The target is a DUF4376 domain-containing protein from Alphaproteobacteria.

Target sequence: MSIITIRPKTPTGADVNAERDRRLHMQPFTVAGYNATIVVEGDASDRQNLLALGTIAQGMIEAGSTDLMQYRDGANVVHALTPAQMHELWMKGAALISAVSRASWLLKDDPNGIPADFAEDSYWPA

Starting nanobody, numbered sequentially along the chain: QVQLQESGGGLVQAGGSLRLSCTTSGRTSGIIVTSWFRQAPGEEREFVGAIIWSDGSTYYADSVKGRFTISRDNAKNTFYLQMNSLKTEDTAVYYCAALVSESDSDGDLLGIYWGQGTQVTVSS

Folding the sequences together gives this model.
């Protein structure tokens, strides 16, 4: 007599990518000297905007400018940041992206296959 | 894969005006920022200003704020530096630059592309 066994779906690289994106989405940041939390949306468009502003901020810092820069966050709040604060926000966002991306690579490259519990916090940066 | 060419440099008297142009060509769809830098003899290259392509926001070094304006032609791949109230200390080689980001499913590819420079000389 055969018994039908239901088995968990095997995770794919696409499943890991979706979890990576979820962990980058709407993440809160603080920067020195700025009295508010900045909620970074974290999608590709926002990452390009952070890169643009961070790069400009570096030029402004080198030129001695303290003129405020505008960053619209994931909650549509506009933050007025000094070049140093804008650069810090970009560096912190890049650090999170790097750490989360590395975790996703380790999962996708696991020689035993992607673990069924890949979404557990222990596989991802704190 | 992006080429930039400056034009419009030259000799101008102090108090005068000059407009520099930067024409971008090649794979321009990934440009997210275009900017101007300058380098005087014996000095390091310094930031002059930038424009973000997605929303037109501009940023300037304090030394040029109120005198220089960056703009972009909506119809194309050209952006400008309008220089007014020029001073002898504005004498430099001016460079345009483009920050390019190419997105794919594995992340962004980043490149910075530079023009060859155009000389601006402000005489007293």
């Amino acid at each position: 007599m055969s018994i039908i066994t239901i088995r968990p779906k095997t995770p794919t690289g696409a499943d890991v990518n979706a979890e990576r994106d979820r962990r980058l989405h709407m993440q809160p940041f603080t920067v020195a000297g700025y009295n508010a939390t900045i909620v970074v949306e974290g999608d590709a468009s926002d990452r390009q905007n952070l890169l643009a502003l961070g790069t400009i901020a570096q030029g402004m810092i080198e030129a001695g400018s303290t003129d405020l820069m505008q960053y619209r966050d994931g909650a549509n709040v506009v933050h007025a940041l000094t070049p140093a604060q804008m650069h810090e926000l970009w560096m912190k966002g890049a650090a999170l992206i790097s750490a989360v991306s590395r975790a996703s690579w380790l999962l996708k490259d696991d020689p035993n296959g992607i673990p069924a519990d890949f979404a557990e916090d222990s596989y991802w940066p704190a | 894969q992006v080429q930039l060419q400056e034009s419009g440099g030259g000799l101008v008297q102090a108090g005068g005006s000059l407009r520099l142009s930067c024409t971008t060509s090649g794979r321009t769809s990934g440009i997210i920022v275009t900017s101007w830098f300058r380098q005087a003899p014996g000095e390091e290259r310094e930031f002059v200003g930038a424009i973000i392509w997605s929303d037109g926001s501009t940023y300037y070094a304090d030394s040029v704020k109120g005198r220089f304006t960056i703009s972009r032609d909506n119809a194309k791949n050209t952006f400008y530096l309008q220089m007014n109230s020029l001073k002898t200390e504005d004498t430099a080689v001016y460079y345009c630059a483009a920050l390019v980001s190419e997105s794919d499913s594995d992340g962004d590819l980043l490149g910075i592309y530079w023009g060859q420079g155009t000389q601006v000389t402000v005489s007293s």

All structures and effects on binding described here were predicted by a model, not measured in a laboratory.

## Candidate 1

The nanobody received four substitutions: A to D at position 50, S to G at 101, S to D at 105 and L to V at 110. A50 had rested on target I56 and L110 on target L51, while S101 and S105 grazed target Q48 and R20, respectively.

Predicted affinity fell sharply, so the starting design remained the template. The model could not place the variant reliably. A carboxylate against hydrophobic I56 is a plausible culprit, though it was not tested alone.

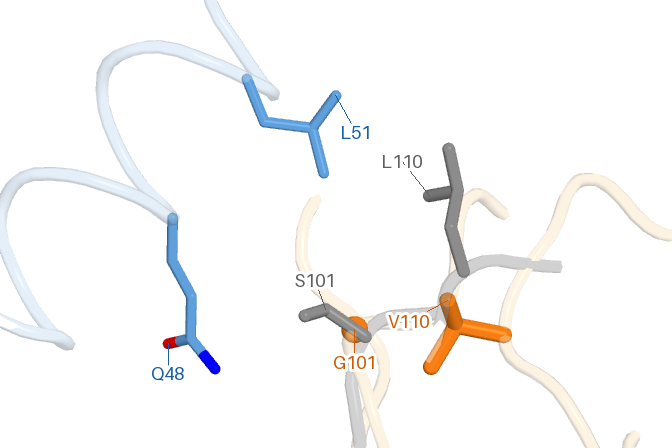
L to V at position 110 and S to G at 101, overlaid on the earlier pose, with old side chains gray, new ones orange and target Q48 and L51 blue. The close-ups each come from a single predicted structure, whose polar contacts are dashed; the text follows the consensus of the predictions, so the two can differ.

## Candidate 2

The only substitution was L to F at position 110, in CDR3, where the leucine had leaned on target L51.

This candidate was predicted to bind more tightly and became the template. F110 kept the contact, and binder L99 now reached L51 too. The broader ring probably helped close a hydrophobic cluster around that target leucine.

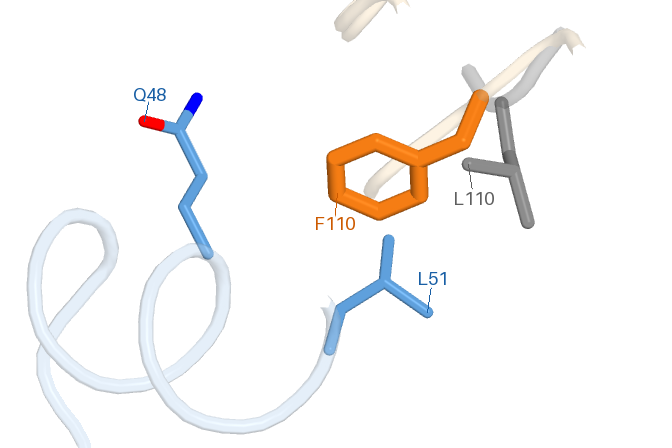
L to F at position 110, beside target Q48 and L51.

## Candidate 3

This candidate combined Y to L at position 59, D to T at 108 and F to S at 110. Y59, in CDR2, had covered target L53, I56, M60 and M69; D108 had formed a salt bridge with target R47, and F110 had lain against L51.

It was far inferior by the score and was dropped. The nanobody adopted another pose, with L59 on target G59, T108 brushing target R72 and S110 skimming target Q70 to R72. Losing two rings and a charge pair presumably left too little to hold the original arrangement.

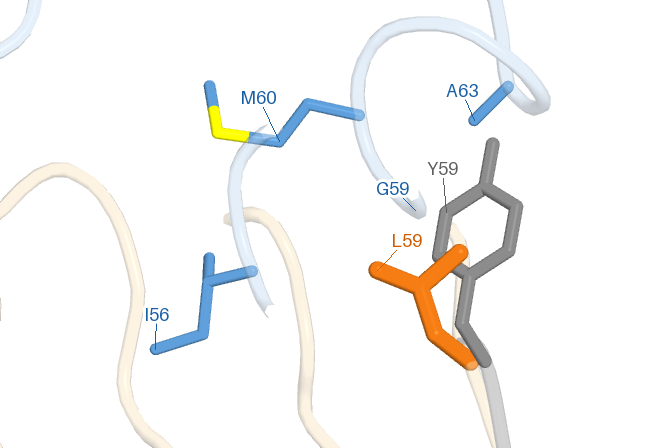
Y to L at position 59, with the old binder overlaid on the new pose, near target I56, G59, M60 and A63.

## Candidate 4

G to D at position 107 altered a CDR3 residue that had no persistent contact with the target.

Predicted affinity hardly moved, and the template kept its glycine. The aspartate found no steady partner either, which probably explains the indifference.

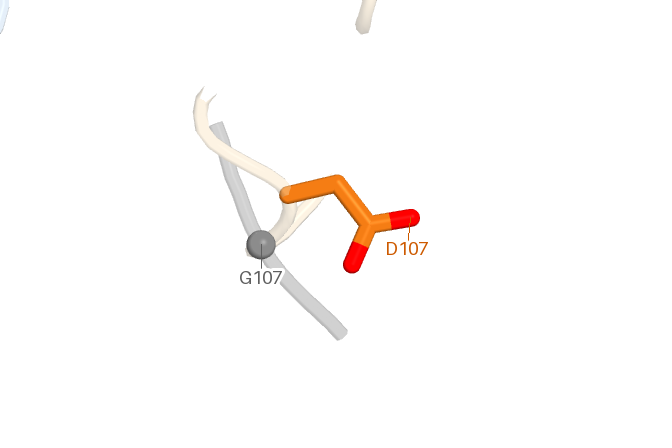
G to D at position 107, with no target residue near enough to draw.

## Candidate 5

Here the substitutions were I to R at position 52, L to V at 99, D to S at 108 and F to L at 110. On the target, I52 had touched L53 and I56, L99 had touched L51 and T55, D108 had paired with R47, and F110 had met L51.

By the model, this candidate was far less likely to bind, and the template stood. No dependable pose emerged. Arginine seems ill suited to a nonpolar patch, but the lost salt bridge and ring may also have contributed.

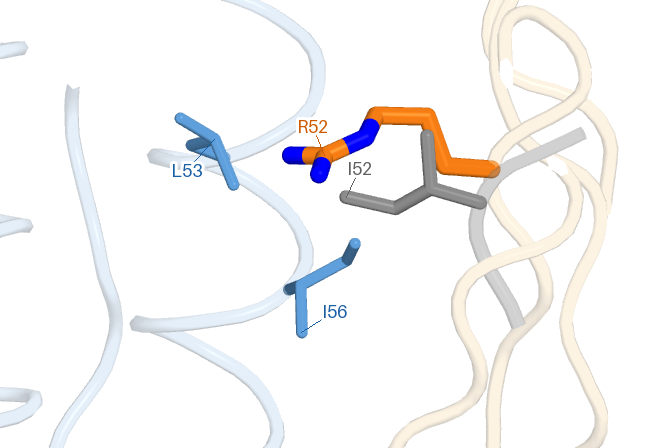
I to R at position 52, next to target L53 and I56.

## Candidate 6

V to Y at position 33 came with Y to F at 59 and L to V at 99. V33, in CDR1, had sat against target A52 and I56, Y59 against target L53, I56, M60 and M69, and L99 against target L51 and T55.

The modelled interaction was about as strong as before, and nothing was carried forward. Y33 kept both contacts and added a hydrogen bond to target T55, whereas V99 only grazed L51. F59 covered the same four residues as the tyrosine, suggesting that the ring matters more than its hydroxyl. Small gains and losses may have cancelled.

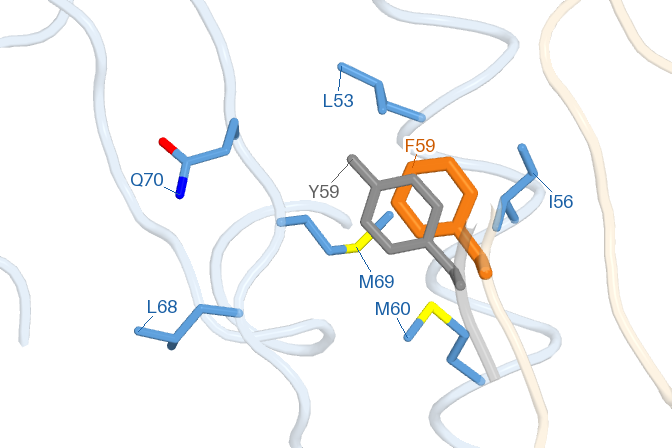
Y to F at position 59, among target L53, I56, M60 and M69.

## Candidate 7

The nanobody took I to Y at position 32, W to R at 53 and F to I at 110. I32 had lightly touched target Q48 and A52, W53 had no regular partner, and F110 had rested on target L51.

Predicted affinity fell steeply, leaving the template unchanged. Without a trustworthy pose, the cause is uncertain. Tyrosine may have crowded the target helix, or removing either aromatic residue may have unsettled the binding loops.

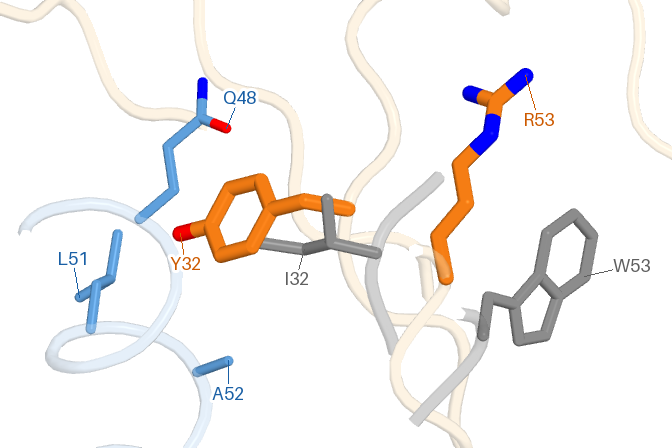
I to Y at position 32 and W to R at 53, with target Q48, L51 and A52.

## Candidate 8

This set comprised V to F at position 33, V to I at 100, D to V at 108 and F to I at 110. V33 had contacted target A52 and I56, D108 target R47 and F110 target L51; V100 had made no lasting contact.

The candidate was predicted to bind much more weakly and was set aside. F33 added target T55 to its contacts, I100 stayed uninvolved and I110 still met L51, but V108 lost the salt bridge. That loss and the smaller side chain at 110 are reasonable suspects.

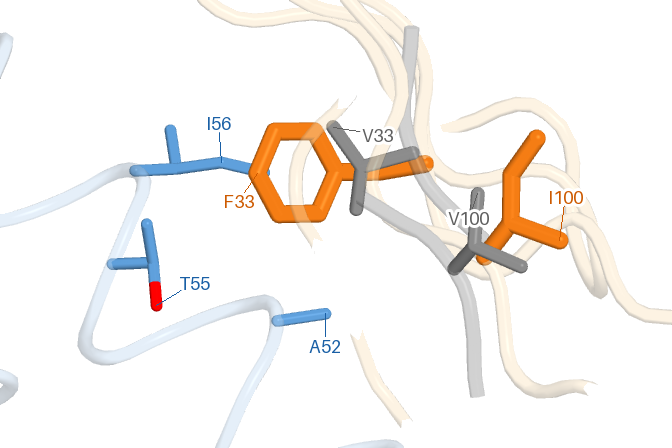
V to F at position 33 and V to I at 100, with target A52, T55 and I56.

## Candidate 9

A single substitution, Y to D at position 59, replaced the ring that had spanned target L53, I56, M60 and M69.

The modelled interaction got far weaker, and the template retained Y59. The variant had no convincing pose, and here one residue was responsible. Aspartate is short and charged, so it probably could neither cover this hydrophobic surface nor repay the cost of shedding its water there.

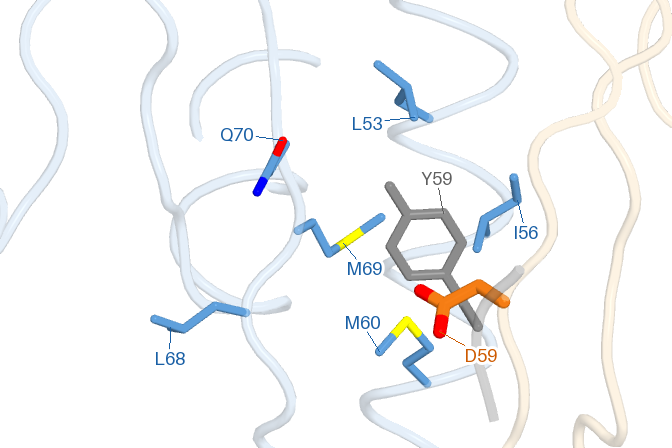
Y to D at position 59, facing target L53, I56, M60 and M69.

## Candidate 10

Four substitutions fell within CDR3: S to F at position 101, S to G at 105, G to D at 107 and D to E at 108. S101 had touched and hydrogen-bonded to target Q48, and D108 had paired with target R47. S105 and G107 had no stable contacts.

Predicted affinity rose, and all four entered the template. F101 gave up the hydrogen bond but lay against both target Q48 and L51. E108 kept the salt bridge and also packed along R47, D107 brushed target W105, and G105 had no steady partner. Extra burial by the ring and the longer acid could explain the gain, though neither was isolated.

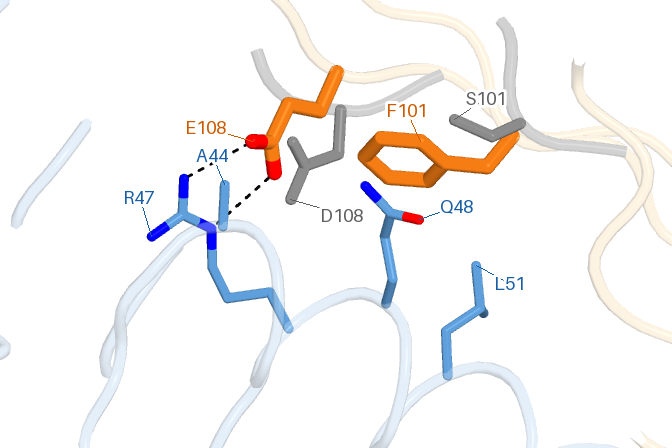
S to F at position 101 and D to E at 108, with target A44, R47, Q48 and L51.

## Candidate 11

Next came W to L at position 53, L to V at 99 and G to S at 111. Of the old residues, only L99 had consistently touched the target, at L51 and T55.

The result was level with the template by the score and was not adopted. V99 kept only T55, binder positions 53 and 111 still lacked contacts, and binder F110 gained target W90. These positions apparently had some latitude.

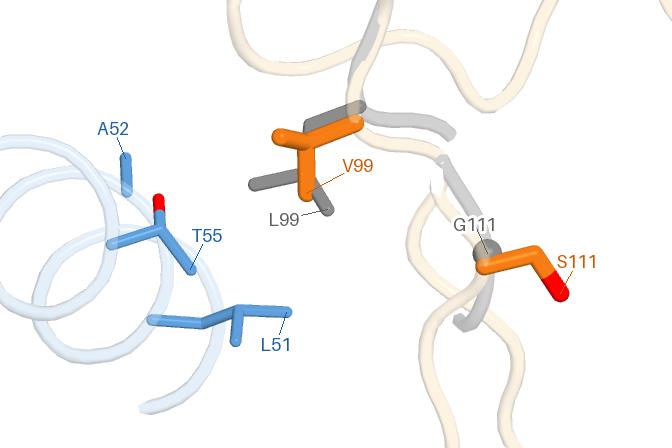
L to V at position 99 and G to S at 111, near target L51, A52 and T55.

## Candidate 12

This candidate carried Y to W at position 59, L to W at 99, F to W at 101 and F to L at 110. Y59 had covered target L53, I56, M60 and M69. The other three had surrounded target L51, with L99 also on T55 and F101 on Q48.

It proved far inferior by the score and was discarded. W59 lost target L53, and both W99 and W101 lost target L51, although L110 still touched it. The bulky indoles may have fitted poorly, since each reached fewer target residues than its predecessor.

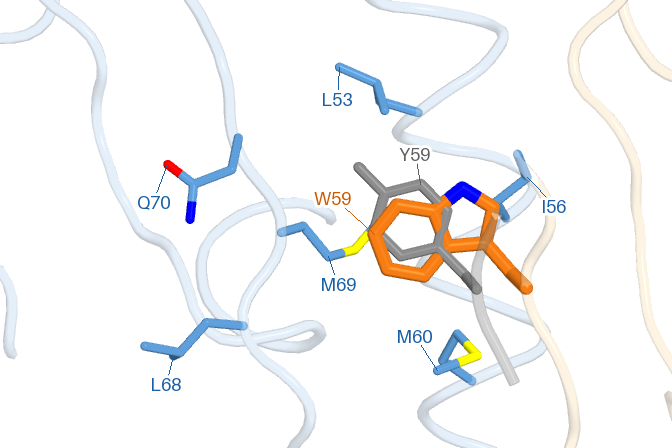
Y to W at position 59, against target L53, I56, M60 and M69.

## Candidate 13

I to V at position 52 was joined by Y to D at 59 and F to K at 101. I52 and Y59 had shared target L53 and I56, with Y59 extending to M60 and M69, while F101 had covered target Q48 and L51.

The model rated binding far less likely, so the template held. No reliable pose was found. Aspartate at 59 had been very damaging alone and probably sufficed here, which leaves the other two substitutions hard to judge.

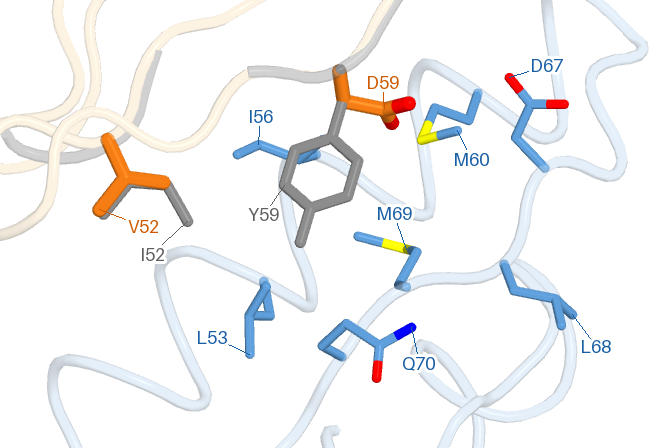
Y to D at position 59 and I to V at 52, overlaid on the earlier pose, with target L53, I56, M60 and M69.

## Candidate 14

D to G at position 107 removed a side chain that had just reached target W105.

Predicted affinity was essentially unchanged, and D107 stayed in the template. Glycine made no regular contact. Together with candidate 4, this suggests that the aspartate contributed little to the gain in candidate 10.

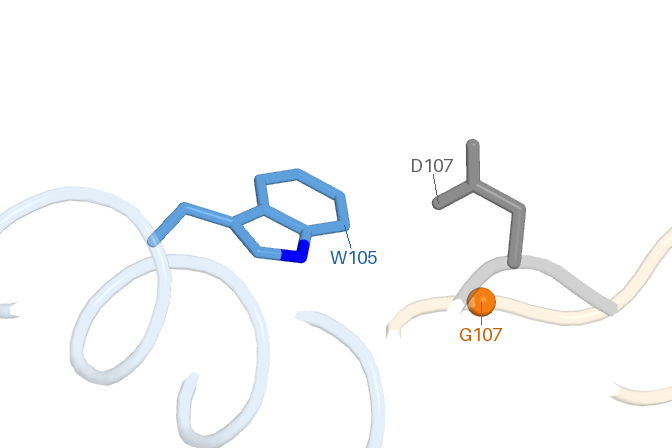
D to G at position 107, beside target W105.

## Candidate 15

The substitutions were L to V at position 99, E to F at 102 and L to G at 109. L99 had lain against target L51 and T55, whereas E102 and L109 had no persistent partners.

The modelled interaction got stronger, and this candidate became the template. V99 held both contacts, F102 and G109 made no steady ones, and binder F110 picked up target W90. The contacts do not readily explain the gain, because V99 and the W90 contact had also appeared in candidate 11 without benefit. An effect of positions 102 or 109 on the shape of CDR3 is possible.

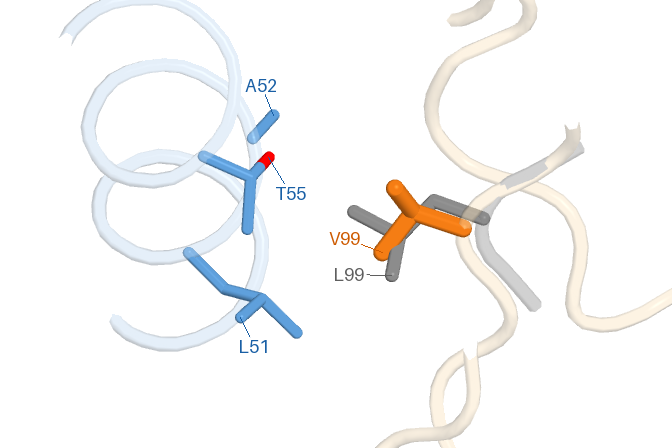
L to V at position 99, with target L51, A52 and T55.

## Candidate 16

V to M at position 33 accompanied Y to M at 59 and D to E at 107. V33 had touched target A52 and I56, Y59 had spanned its patch around target I56 and M60, and D107 by now sat against target W105.

Predicted affinity fell a long way, and none of these was kept. The model settled on no clear pose. Flexible methionine may be a poor stand-in for a flat ring at 59, although its effect cannot be separated from the others.

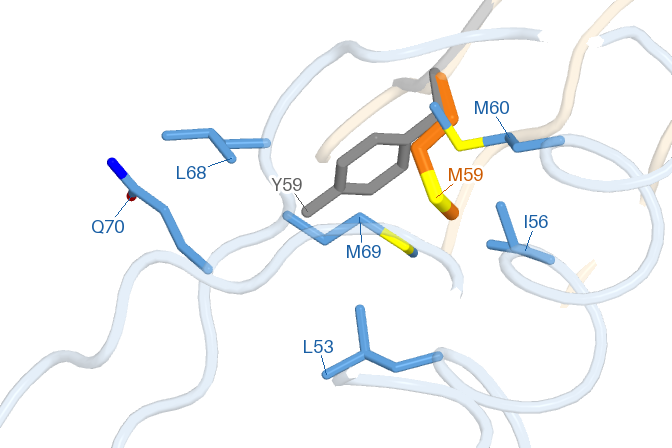
Y to M at position 59, overlaid on the earlier pose, with target L53, I56, M60 and M69.

## Candidate 17

This candidate brought V to I at position 33, Y to L at 59, F to Y at 101 and D to E at 107. On the target, V33 had met A52 and I56, Y59 the patch around M60, F101 Q48 and L51, and D107 W105.

It was predicted to bind far more weakly, and the template was retained. The complex could not be modelled with confidence. As in candidate 3, leucine at 59 accompanied a large loss, hinting that hydrophobicity alone is insufficient there, but both candidates carried other substitutions.

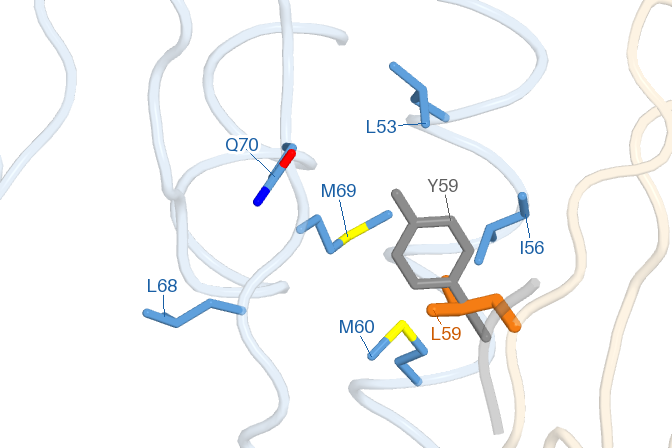
Y to L at position 59, near target L53, I56, M60 and M69.

## Candidate 18

T to V at position 34, V to G at 100 and S to T at 103 all replaced residues without steady target contacts.

The modelled interaction became much weaker, and the candidate was rejected. The new residues made no steady contacts either, yet elsewhere Y59 lost target L53, V99 lost target T55, and the G105 backbone lost a hydrogen bond to target R20. One or more of the replaced residues probably helped position the binding loops.

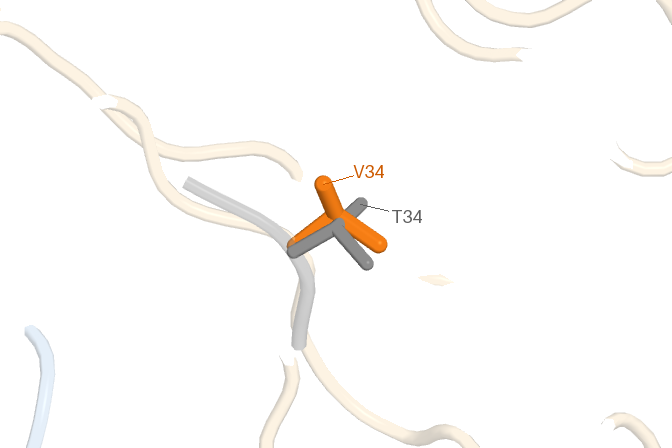
T to V at position 34, with no target residue close enough to show.

## The final design

Candidate 15 was the best overall, with a confidently modelled interface and a predicted affinity far above that of the start. It carried V99, F101, F102, G105, D107, E108, G109 and F110, accumulated from candidates 2, 10 and 15.

Final sequence: QVQLQESGGGLVQAGGSLRLSCTTSGRTSGIIVTSWFRQAPGEEREFVGAIIWSDGSTYYADSVKGRFTISRDNAKNTFYLQMNSLKTEDTAVYYCAAVVFFSDGDDEGFGIYWGQGTQVTVSS

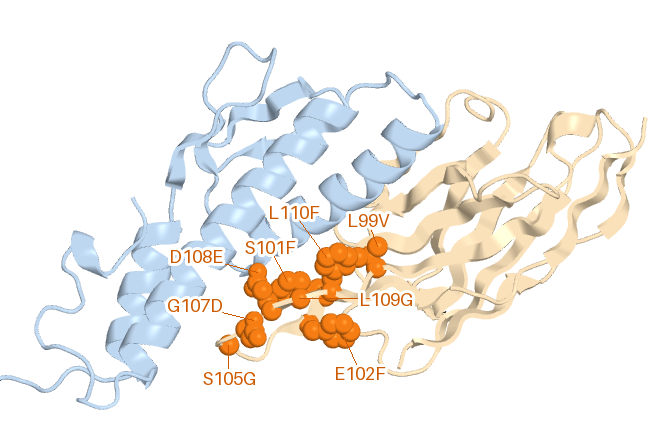
The whole final complex, with the target pale blue, the binder pale orange and side chains that differ from the start as orange spheres.

## What this target wants

The predictions favor a hydrophobic surface fitted along the target helix from Q48 to M60. Binder I32, V33, A50 and I52 supplied compact nonpolar side chains, and framework F47 covered target G59 and M60. At binder position 59, the model preferred tyrosine or phenylalanine over target L53, I56, M60 and M69. Around target L51 it favored phenylalanine at 110, a gain shown in isolation, along with leucine or valine at 99 and probably phenylalanine at 101.

Polar contacts bordered this core. An acid at binder position 108, paired with target R47, appears worth keeping, although it was never removed alone. In the final model, binder G105 hydrogen-bonded through its backbone to target R20, and binder D106 engaged target N17, W105 and K108. Framework D62 and K65 met target S65 and D67, respectively. Binder position 107 accepted glycine or aspartate about equally.

The predictions argue most clearly against aspartate at binder position 59. With less certainty, because the substitutions came in groups, they disfavor charges at 50, 52 and 101, nonaromatic residues at 59, and several tryptophans crowded into the interface. They also counsel care at 34, 100 and 103, since residues with no steady target contact may still hold the binding loops in place.